# Minibinder design against a Stappiaceae thioesterase family protein

The target is a thioesterase family protein from Stappiaceae, possibly a single domain of the full protein. Its site consists of an exposed β-strand edge, the helical surface beside it and nearby loops. The binder has 72 residues.

Target sequence: MSIAVSRQAFNVLPDWVDYNGHMGDFAYGIAFSRSVTALMEEIGLDESYRTENEATLYTLEMRIGYQRECHEGDTFTVGTRVLAVDVKRMHLYQEMLDESGERLAWCEQVLLHVARKSGQPKAAPFPPIVAARLEGLQRAQRDQPYPDWLNRRTGIG

Starting design: GIDFRADNLFLISITVRRYRDKDGERVTVIRFRFRFRDSDDDVFDPTTILYNSPFGFDRDELYAFLAAVIPH

Predicted starting complex, target first:
């Protein structure tokens, strides 16, 4: 099943708000990061894979564009698109939307597949099945609008 | 799960930019860049952590953020 956008739902937790009652900048990052973990489950980089292969994704770049505040108890979703993939890296774009569909924030990430080789962490090619699923996700979203604030296909690098 | 501490991953820079989009909306962008020791594609100068905006992180918030989001 090819899904163009991976989606996750969230509530703004009490621990995510600052003294002004607003969701803190760090908490936006946590929500975006958890949404990457959900994508990893979808493509085969699940807990079993990570444990058995001593492998995971490392964040090489993360750009968060903050647009609107939200407050404790609010509900929002994060949608994740795979913009590009190469042998060992992926370029993701994410949007955080409130219940009305207005964008609260966006995120652009470049992530590297890292596995231990002889006990040392080393950049490694995606397994063939994972690579195929990433390429499928990238193709499925190719015709969706490309946000102007992204550095147009230069995120890997 | 894996209790991972971003081995061989180094924080290179944190930058903050502000602009107005085409609709006039104020946008703040925070960019985190890291270098993995074996990755040649992510070469940046070591940088200063910037706290010159209302969206800046204090030191404890930055540490908590990095610990929560870098390894998956």
């Amino acid at each position: 099943m090819s899904i163009a956008v991976s989606r996750q739902a969230f509530n703004v937790l009490p621990d995510w708000v600052d003294y002004n009652g607003h969701m803190g900048d760090f908490a936006y990052g946590i929500a975006f990061s958890r949404s990457v973990t959900a994508l990893m489950e979808e493509i085969g980089l699940d807990e079993s894979y990570r444990t058995e292969n001593e492998a995971t994704l490392y964040t090489l770049e993360m750009r968060i564009g903050y647009q609107r505040e939200c407050h404790e108890g609010d509900t929002f979703t994060v949608g994740t698109r795979v913009l590009a993939v190469d042998v060992k890296r992926m370029h993701l774009y994410q949007e955080m939307l409130d219940e009305s569909g207005e964008r609260l924030a966006w995120c652009e990430q470049v992530l590297l597949h890292v596995a231990r080789k002889s006990g040392q962490p080393k950049a490694a090619p995606f397994p063939p099945i994972v690579a195929a699923r990433l390429e499928g996700l990238q193709r499925a979203q190719r015709d969706q609008p490309y946000p102007d604030w992204l550095n147009r296909r230069t995120g890997i690098g | 799960g894996i209790d991972f501490r971003a081995d061989n991953l180094f924080l290179i820079s944190i930058t903050v930019r502000r602009y107005r989009d085409k609709d006039g909306e104020r946008v703040t962008v925070i960019r985190f860049r890291f270098r993995f020791r074996d990755s040649d594609d992510d070469v940046f100068d070591p940088t200063t952590i910037l706290y010159n905006s209302p969206f800046g992180f204090d030191r404890d918030e930055l540490y908590a953020f990095l610990a929560a989001v870098i390894p998956h």

All structures and binding outcomes here come from computational prediction, and none has been measured.

At the start, the binder's second strand pairs with target residues L60 to Y66, while its helix lies against target F26, G29, I30 and S33. Each variant is built on, and compared with, the working design, meaning the best one so far.

## I2->R

I2->R leaves predicted binding about the same and is not kept. Binder position 2 lies in the N-terminal loop, where neither isoleucine nor arginine holds a lasting contact with the target, so the new charge probably has nothing to act on.

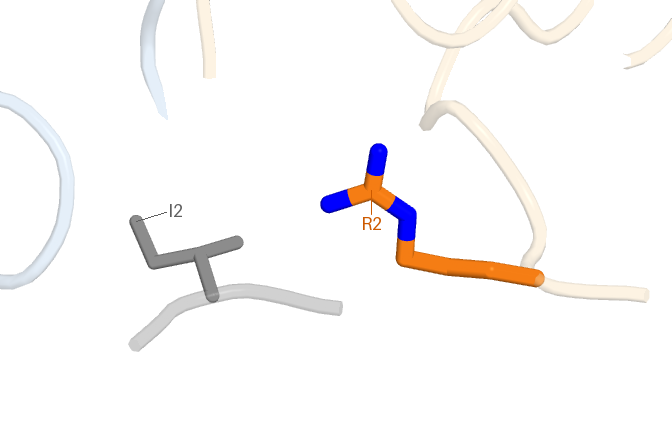
I2->R is shown with no target residue near enough to draw; close-ups use gray for the old side chain, orange for the new and blue for the target. Throughout, dashed lines are the polar contacts of just the one model drawn; the text goes by what most predictions agree on, which may be fewer bonds.

## D41->E + F65->K

With D41->E + F65->K, predicted binding is essentially unchanged, and the starting design stays. Binder loop position 41 is off the interface with either acid. In the binder helix, F65 rests against target F26, G29 and I64, whereas lysine keeps only F26. Its aliphatic stem may partly replace the ring, and a new hydrogen bond from the binder's D38 backbone to target K122 may compensate too.

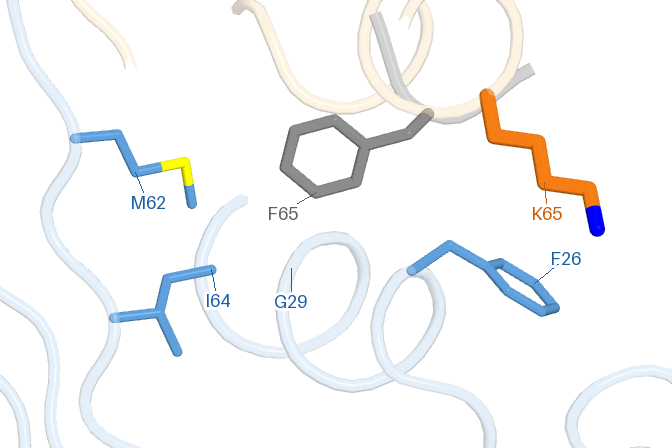
F65->K is shown with target F26, G29, M62 and I64.

## I30->V + I70->A

I30->V + I70->A makes little difference to predicted binding and is set aside. On the binder's pairing strand, valine preserves isoleucine's backbone hydrogen bond to target I64 and its contact with target Y66. In the helix, A70 retains a backbone hydrogen bond to target T59 and adds one to that residue's main chain. The changes could be individually neutral or could cancel.

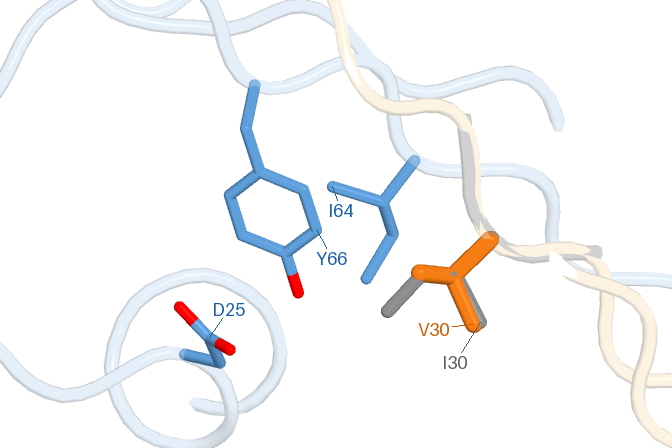
I30->V is shown with target D25, I64 and Y66.

## F4->I + V27->S

F4->I + V27->S gives a poorer predicted binder and is dropped. Binder loop position 4 has no persistent contact before or after. V27, on the pairing strand, sits against target Q67, but serine only grazes Y66 and Q67. Losing valine's bulk and strand preference is a plausible cause, though neither change is tested alone.

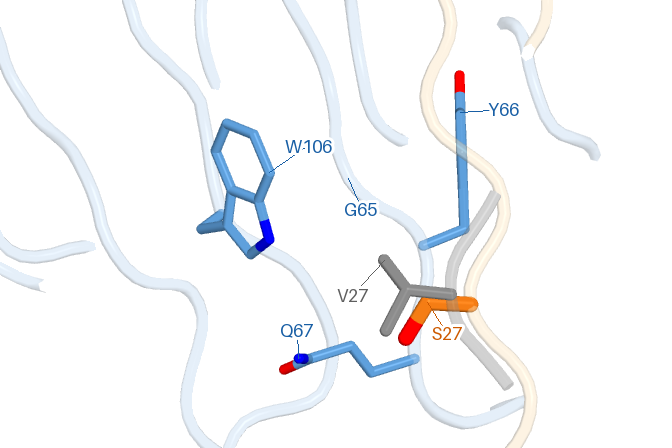
V27->S is shown with target G65, Y66, Q67 and W106.

## R31->I

Predicted binding holds level with R31->I, which is not adopted. On the binder's pairing strand, R31 forms a salt bridge with target E61 but also approaches the positive target R63. Isoleucine still touches both, so it may simply remove an attraction and a repulsion together.

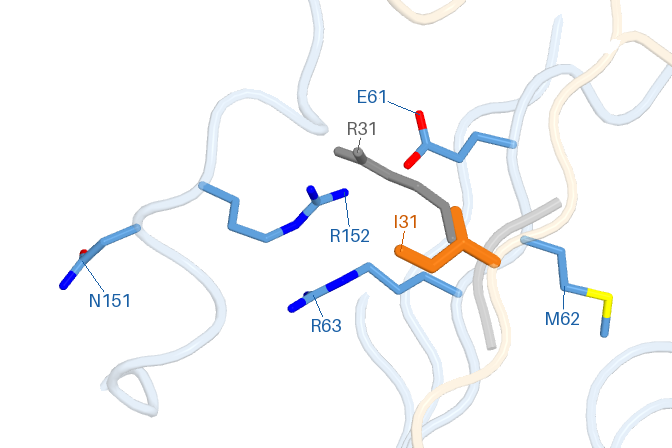
R31->I is shown with target E61, M62, R63, N151 and R152.

## S39->H + D42->N

S39->H + D42->N is a comparable predicted binder, so the working design stands. Both binder loop positions begin clear of the target. H39 now meets target Q120, N42 brushes target K122, and a salt bridge appears between binder K22 and target D148. These peripheral contacts bring no evident net benefit.

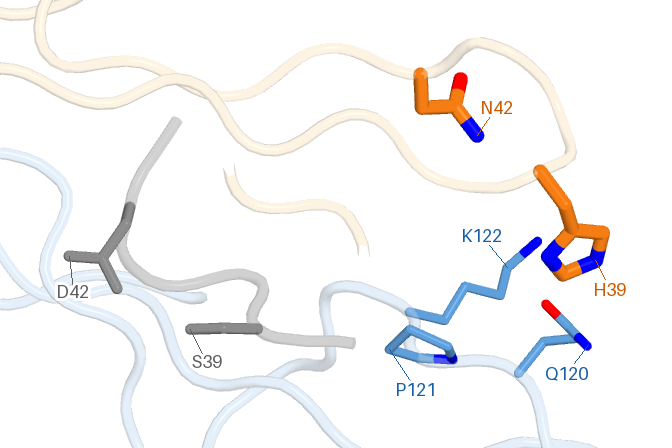
S39->H + D42->N is shown with target Q120, P121 and K122.

## D23->R

D23->R makes a better predicted binder and becomes the working design. The aspartate, in the binder loop before the pairing strand, has no regular partner. Arginine lands near target R68, a like charge that would normally be unfavorable. Binder L62 also picks up a contact with target F26, which may help, but the local contacts do not explain the gain.

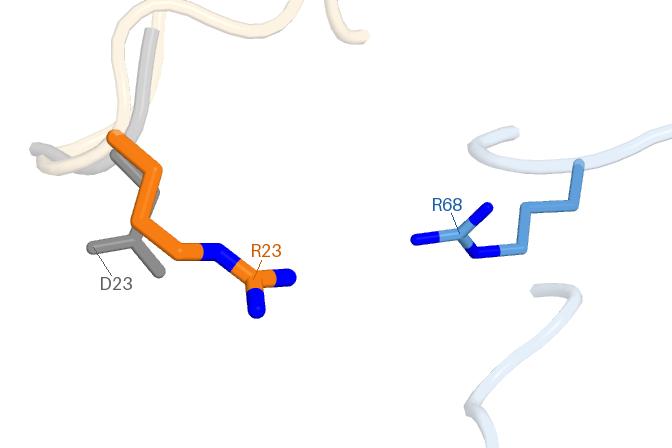
D23->R is shown with target R68.

## I30->V

On its own, I30->V yields a poorer predicted binder and is discarded. The binder's strand still bonds to target I64 and touches target Y66, but its helix loses the contacts of L62 with target F26 and of F65 with target I30. Isoleucine's extra carbon may help seat the helix, an indirect effect that accompanying changes could mask.

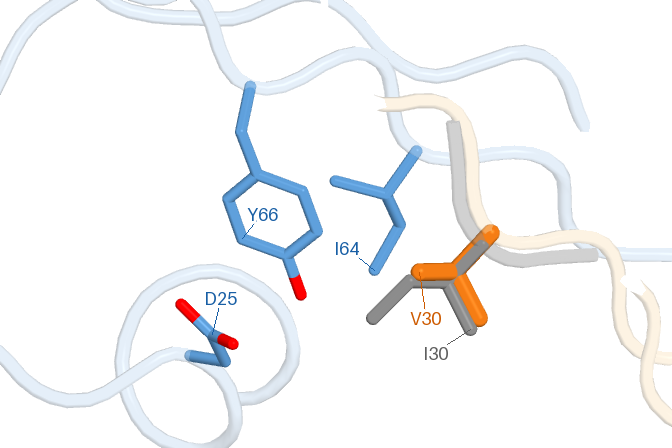
I30->V is shown with target D25, I64 and Y66.

## E61->Q + I70->A

A better predicted binder results from E61->Q + I70->A, and both changes are carried forward. Both lie in the binder helix. Q61 touches target F26 as glutamate did, and A70 keeps the backbone hydrogen bonds to target T59 that I70 makes in the working design.

Elsewhere, binder D7 gains a hydrogen bond to target Y58, and binder F57 and F65 meet target D25 and I64 respectively, while some other nonpolar contacts lapse. A neutral amide may suit the area around the acidic target D25, and alanine may fit more easily against the strand, but their contributions cannot be separated.

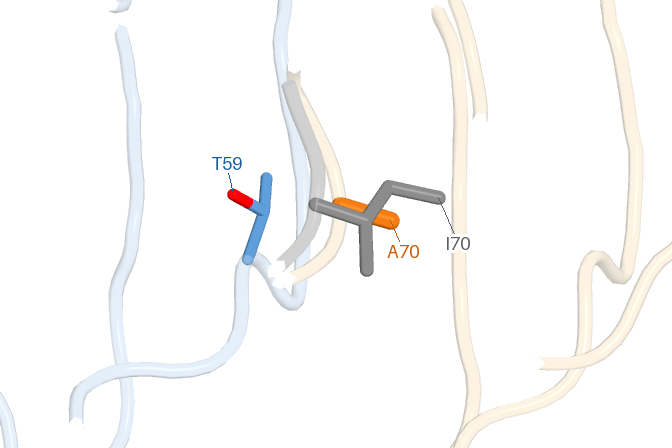
I70->A is shown with target T59.

## I30->V + P71->I

I30->V + P71->I produces no clear shift in predicted binding and is not retained. Binder V30 keeps the contacts with target I64 and Y66. In the binder's tail, I71 lies against target Y58, as proline did. Since I30->V alone was unfavorable in an earlier design, P71->I may be offsetting it.

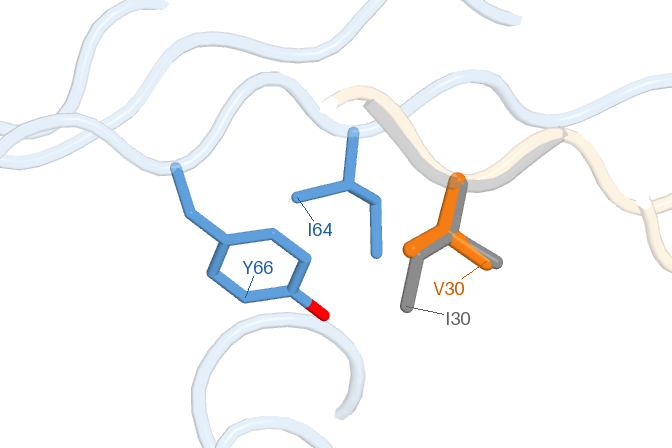
I30->V is shown with target I64 and Y66.

## N8->L + F55->A

N8->L + F55->A is a poorer predicted binder, and neither loop change is kept. Binder L8 touches target P121 as asparagine did. Binder F55 has no firm contact here, and alanine merely skims target D25.

Binder F4 moves against target Y58, V114 and P121, while binder D7 loses its hydrogen bond to Y58 and its salt bridge with target R116. The N-terminal loop seems to rearrange, and its new nonpolar contacts may not repay the lost polar ones.

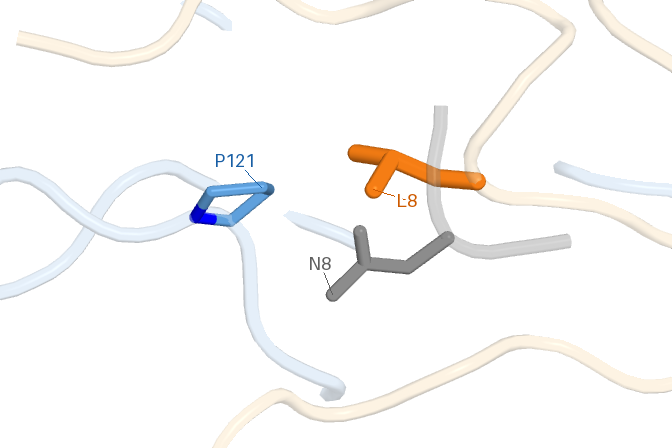
N8->L is shown with target P121.

## K22->R + P71->I

Combining K22->R + P71->I gives a better predicted binder, which takes over as the working design. In its binder loop, K22 lacks a consistent partner, whereas arginine forms a salt bridge with target D148, perhaps helped by its broad guanidinium group. Binder I71 maintains the contact with target Y58 and frees the tail from proline's backbone constraint.

The backbones of binder A6 and D7 also gain hydrogen bonds to target R116 and Y58 respectively, and binder A64 reaches target F26. Either change, or both, could account for the improvement.

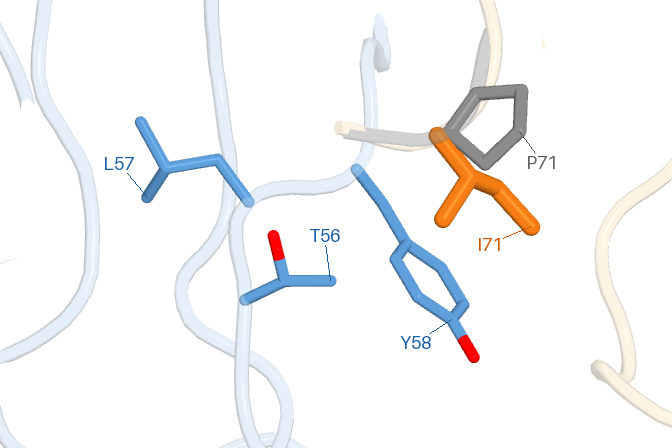
P71->I is shown with target T56, L57 and Y58.

## N8->L + D38->E

N8->L + D38->E turns out a poorer predicted binder and is left behind. Binder loop residue D38 only skirts target K122 and A123, while the longer glutamate hydrogen-bonds to the A123 backbone. However, binder L8 loses most of asparagine's contact with target P121, and binder A6 lets go of target R116. Both variants containing N8->L disturb this loop, which suggests, without isolating the effect, that asparagine supports its shape.

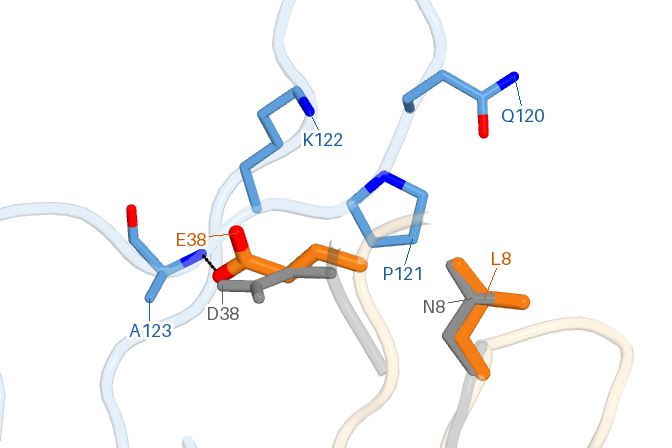
N8->L + D38->E is shown with target Q120, P121, K122 and A123.

## I30->V + F55->A

I30->V + F55->A gives a much poorer predicted binder and is not carried forward. Binder V30 again keeps its contacts with target I64 and Y66, and A55 gives up phenylalanine's faint touch on target D25. The larger losses are elsewhere: binder F57 leaves target D25, binder A64 leaves target F26, and the binder's D7 backbone releases target Y58. Shrinking both hydrophobic side chains may weaken the support behind the interface.

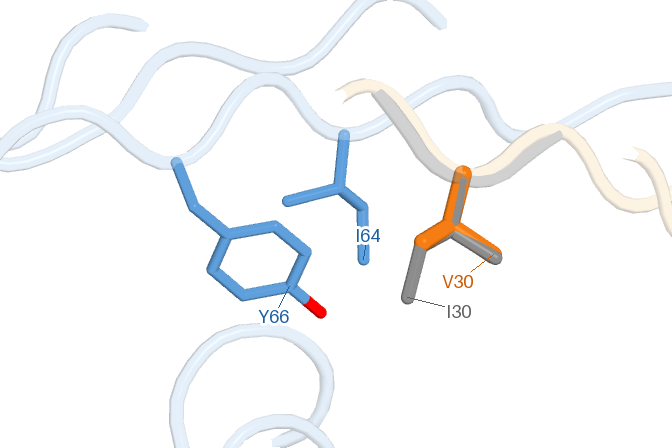
I30->V is shown with target I64 and Y66.

## A70->I + I71->P

Restoring the starting residues with A70->I + I71->P makes a poorer predicted binder, so A70 and I71 stay. Binder I70 loses alanine's main-chain hydrogen bond to target T59 and hardly reaches it. Binder P71 faces target M40 and L57 instead of Y58. The tail appears to shift, although this same pair could bond to T59 in earlier designs, so the fit probably depends on context.

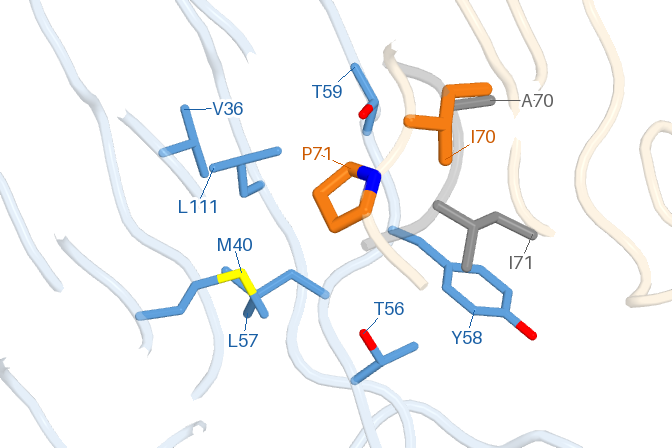
A70->I + I71->P is shown with target V36, M40, T56, L57, Y58, T59 and L111.

## L9->T + F65->W

A far poorer predicted binder comes from L9->T + F65->W, and the pair is dropped. On the binder's first strand, L9 lies against target Y58, which the smaller, polar threonine scarcely reaches. The backbone hydrogen bonds from binder A6 to target R116 and binder D7 to Y58 disappear as well.

In the binder helix, F65 fits among target F26, G29, M62 and I64. Tryptophan adds a hydrogen bond to the F26 backbone and touches target I30, but loses G29 and I64. Its larger ring may fit badly, though either change could drive the decline.

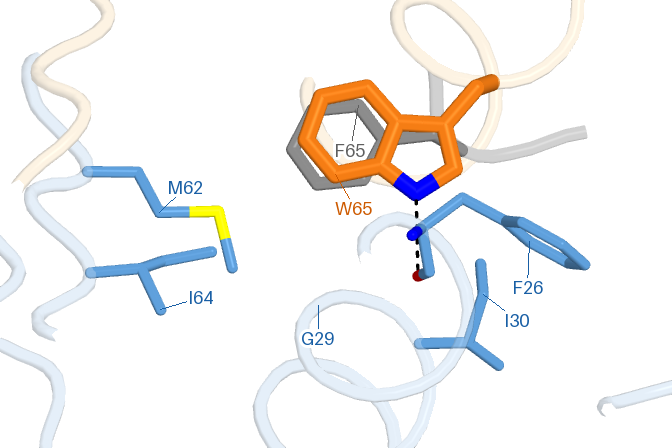
F65->W is shown with target F26, G29, I30, M62 and I64.

## E25->I + F57->E

E25->I + F57->E is neither a better nor a poorer predicted binder, and the working design remains. On the pairing strand, binder I25 gives up glutamate's salt bridge with target R68. In the loop before the helix, binder E57 loses phenylalanine's contacts with target D25 and F26. Binder F55 moves onto that same pair, which may explain the tolerance.

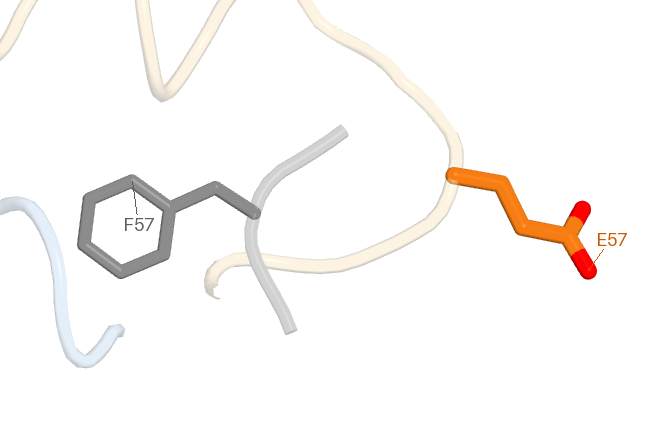
F57->E is shown with no target residue near enough to draw.

## R33->F

R33->F leaves predicted binding where it was and is not taken up. At this position on the binder's pairing strand, both side chains lie against target E61. The arginine forms no salt bridge there, so a ring can apparently supply equivalent contact.

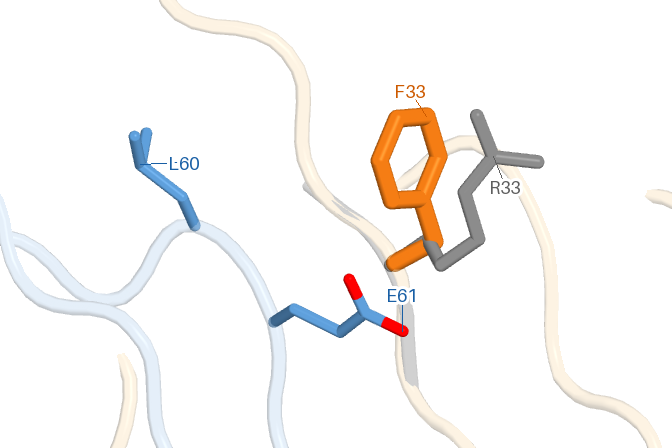
R33->F is shown with target L60 and E61.

## The best design

The best design carries K22->R + D23->R + E61->Q + I70->A + P71->I. It is a far better predicted binder than the start, and its interface is modelled with confidence.

Final sequence: GIDFRADNLFLISITVRRYRDRRGERVTVIRFRFRFRDSDDDVFDPTTILYNSPFGFDRDQLYAFLAAVAIH

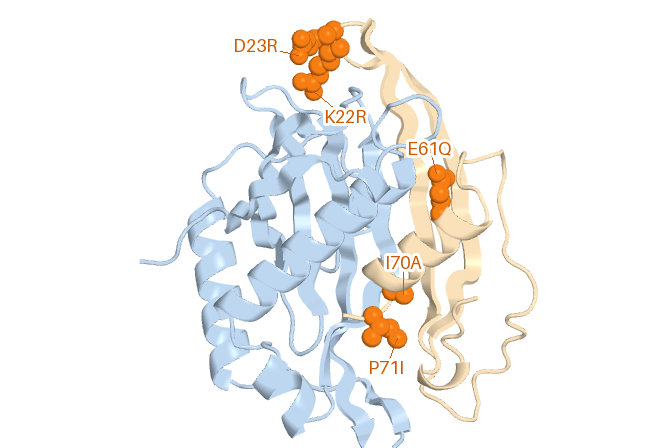
The whole final complex has the target in pale blue, the binder in pale orange and the side chains that differ from the start as orange spheres.

## What this target wants from a binder

The predictions favor a strand whose residues 28, 30, 32 and 34 pair with the backbone of target Y66, I64, M62 and L60. Isoleucine is preferred at binder position 30 and valine appears to suit 27, while 31 and 33 accept hydrophobic replacements. Binder F36, never varied, covers target Y58, L112, V114 and P121 to A123.

Around target Y58, the favored binder residues are the hydrophobic L9 and I71, with D7 forming a salt bridge to target R116 and N8 beside target P121. The binder helix presents neutral Q61 and aromatic F65 to target F26, although lysine at 65 is tolerated in one pairing. Small A70 bonds to target T59, and the unvaried H72 bonds to target T37 and L57. Binder R22 supplies a positive charge for target D148, and R23 is favored for reasons that remain unclear.

The predictions argue against shortening binder I30, especially together with F55. They also caution against N8->L, small polar residues at 9 or 27, tryptophan at 65 and a return to I70 with P71, all on evidence from paired changes. A new hydrogen bond or peripheral contact is not enough to expect stronger binding when contacts at target Y58, R116 or F26 are lost in exchange.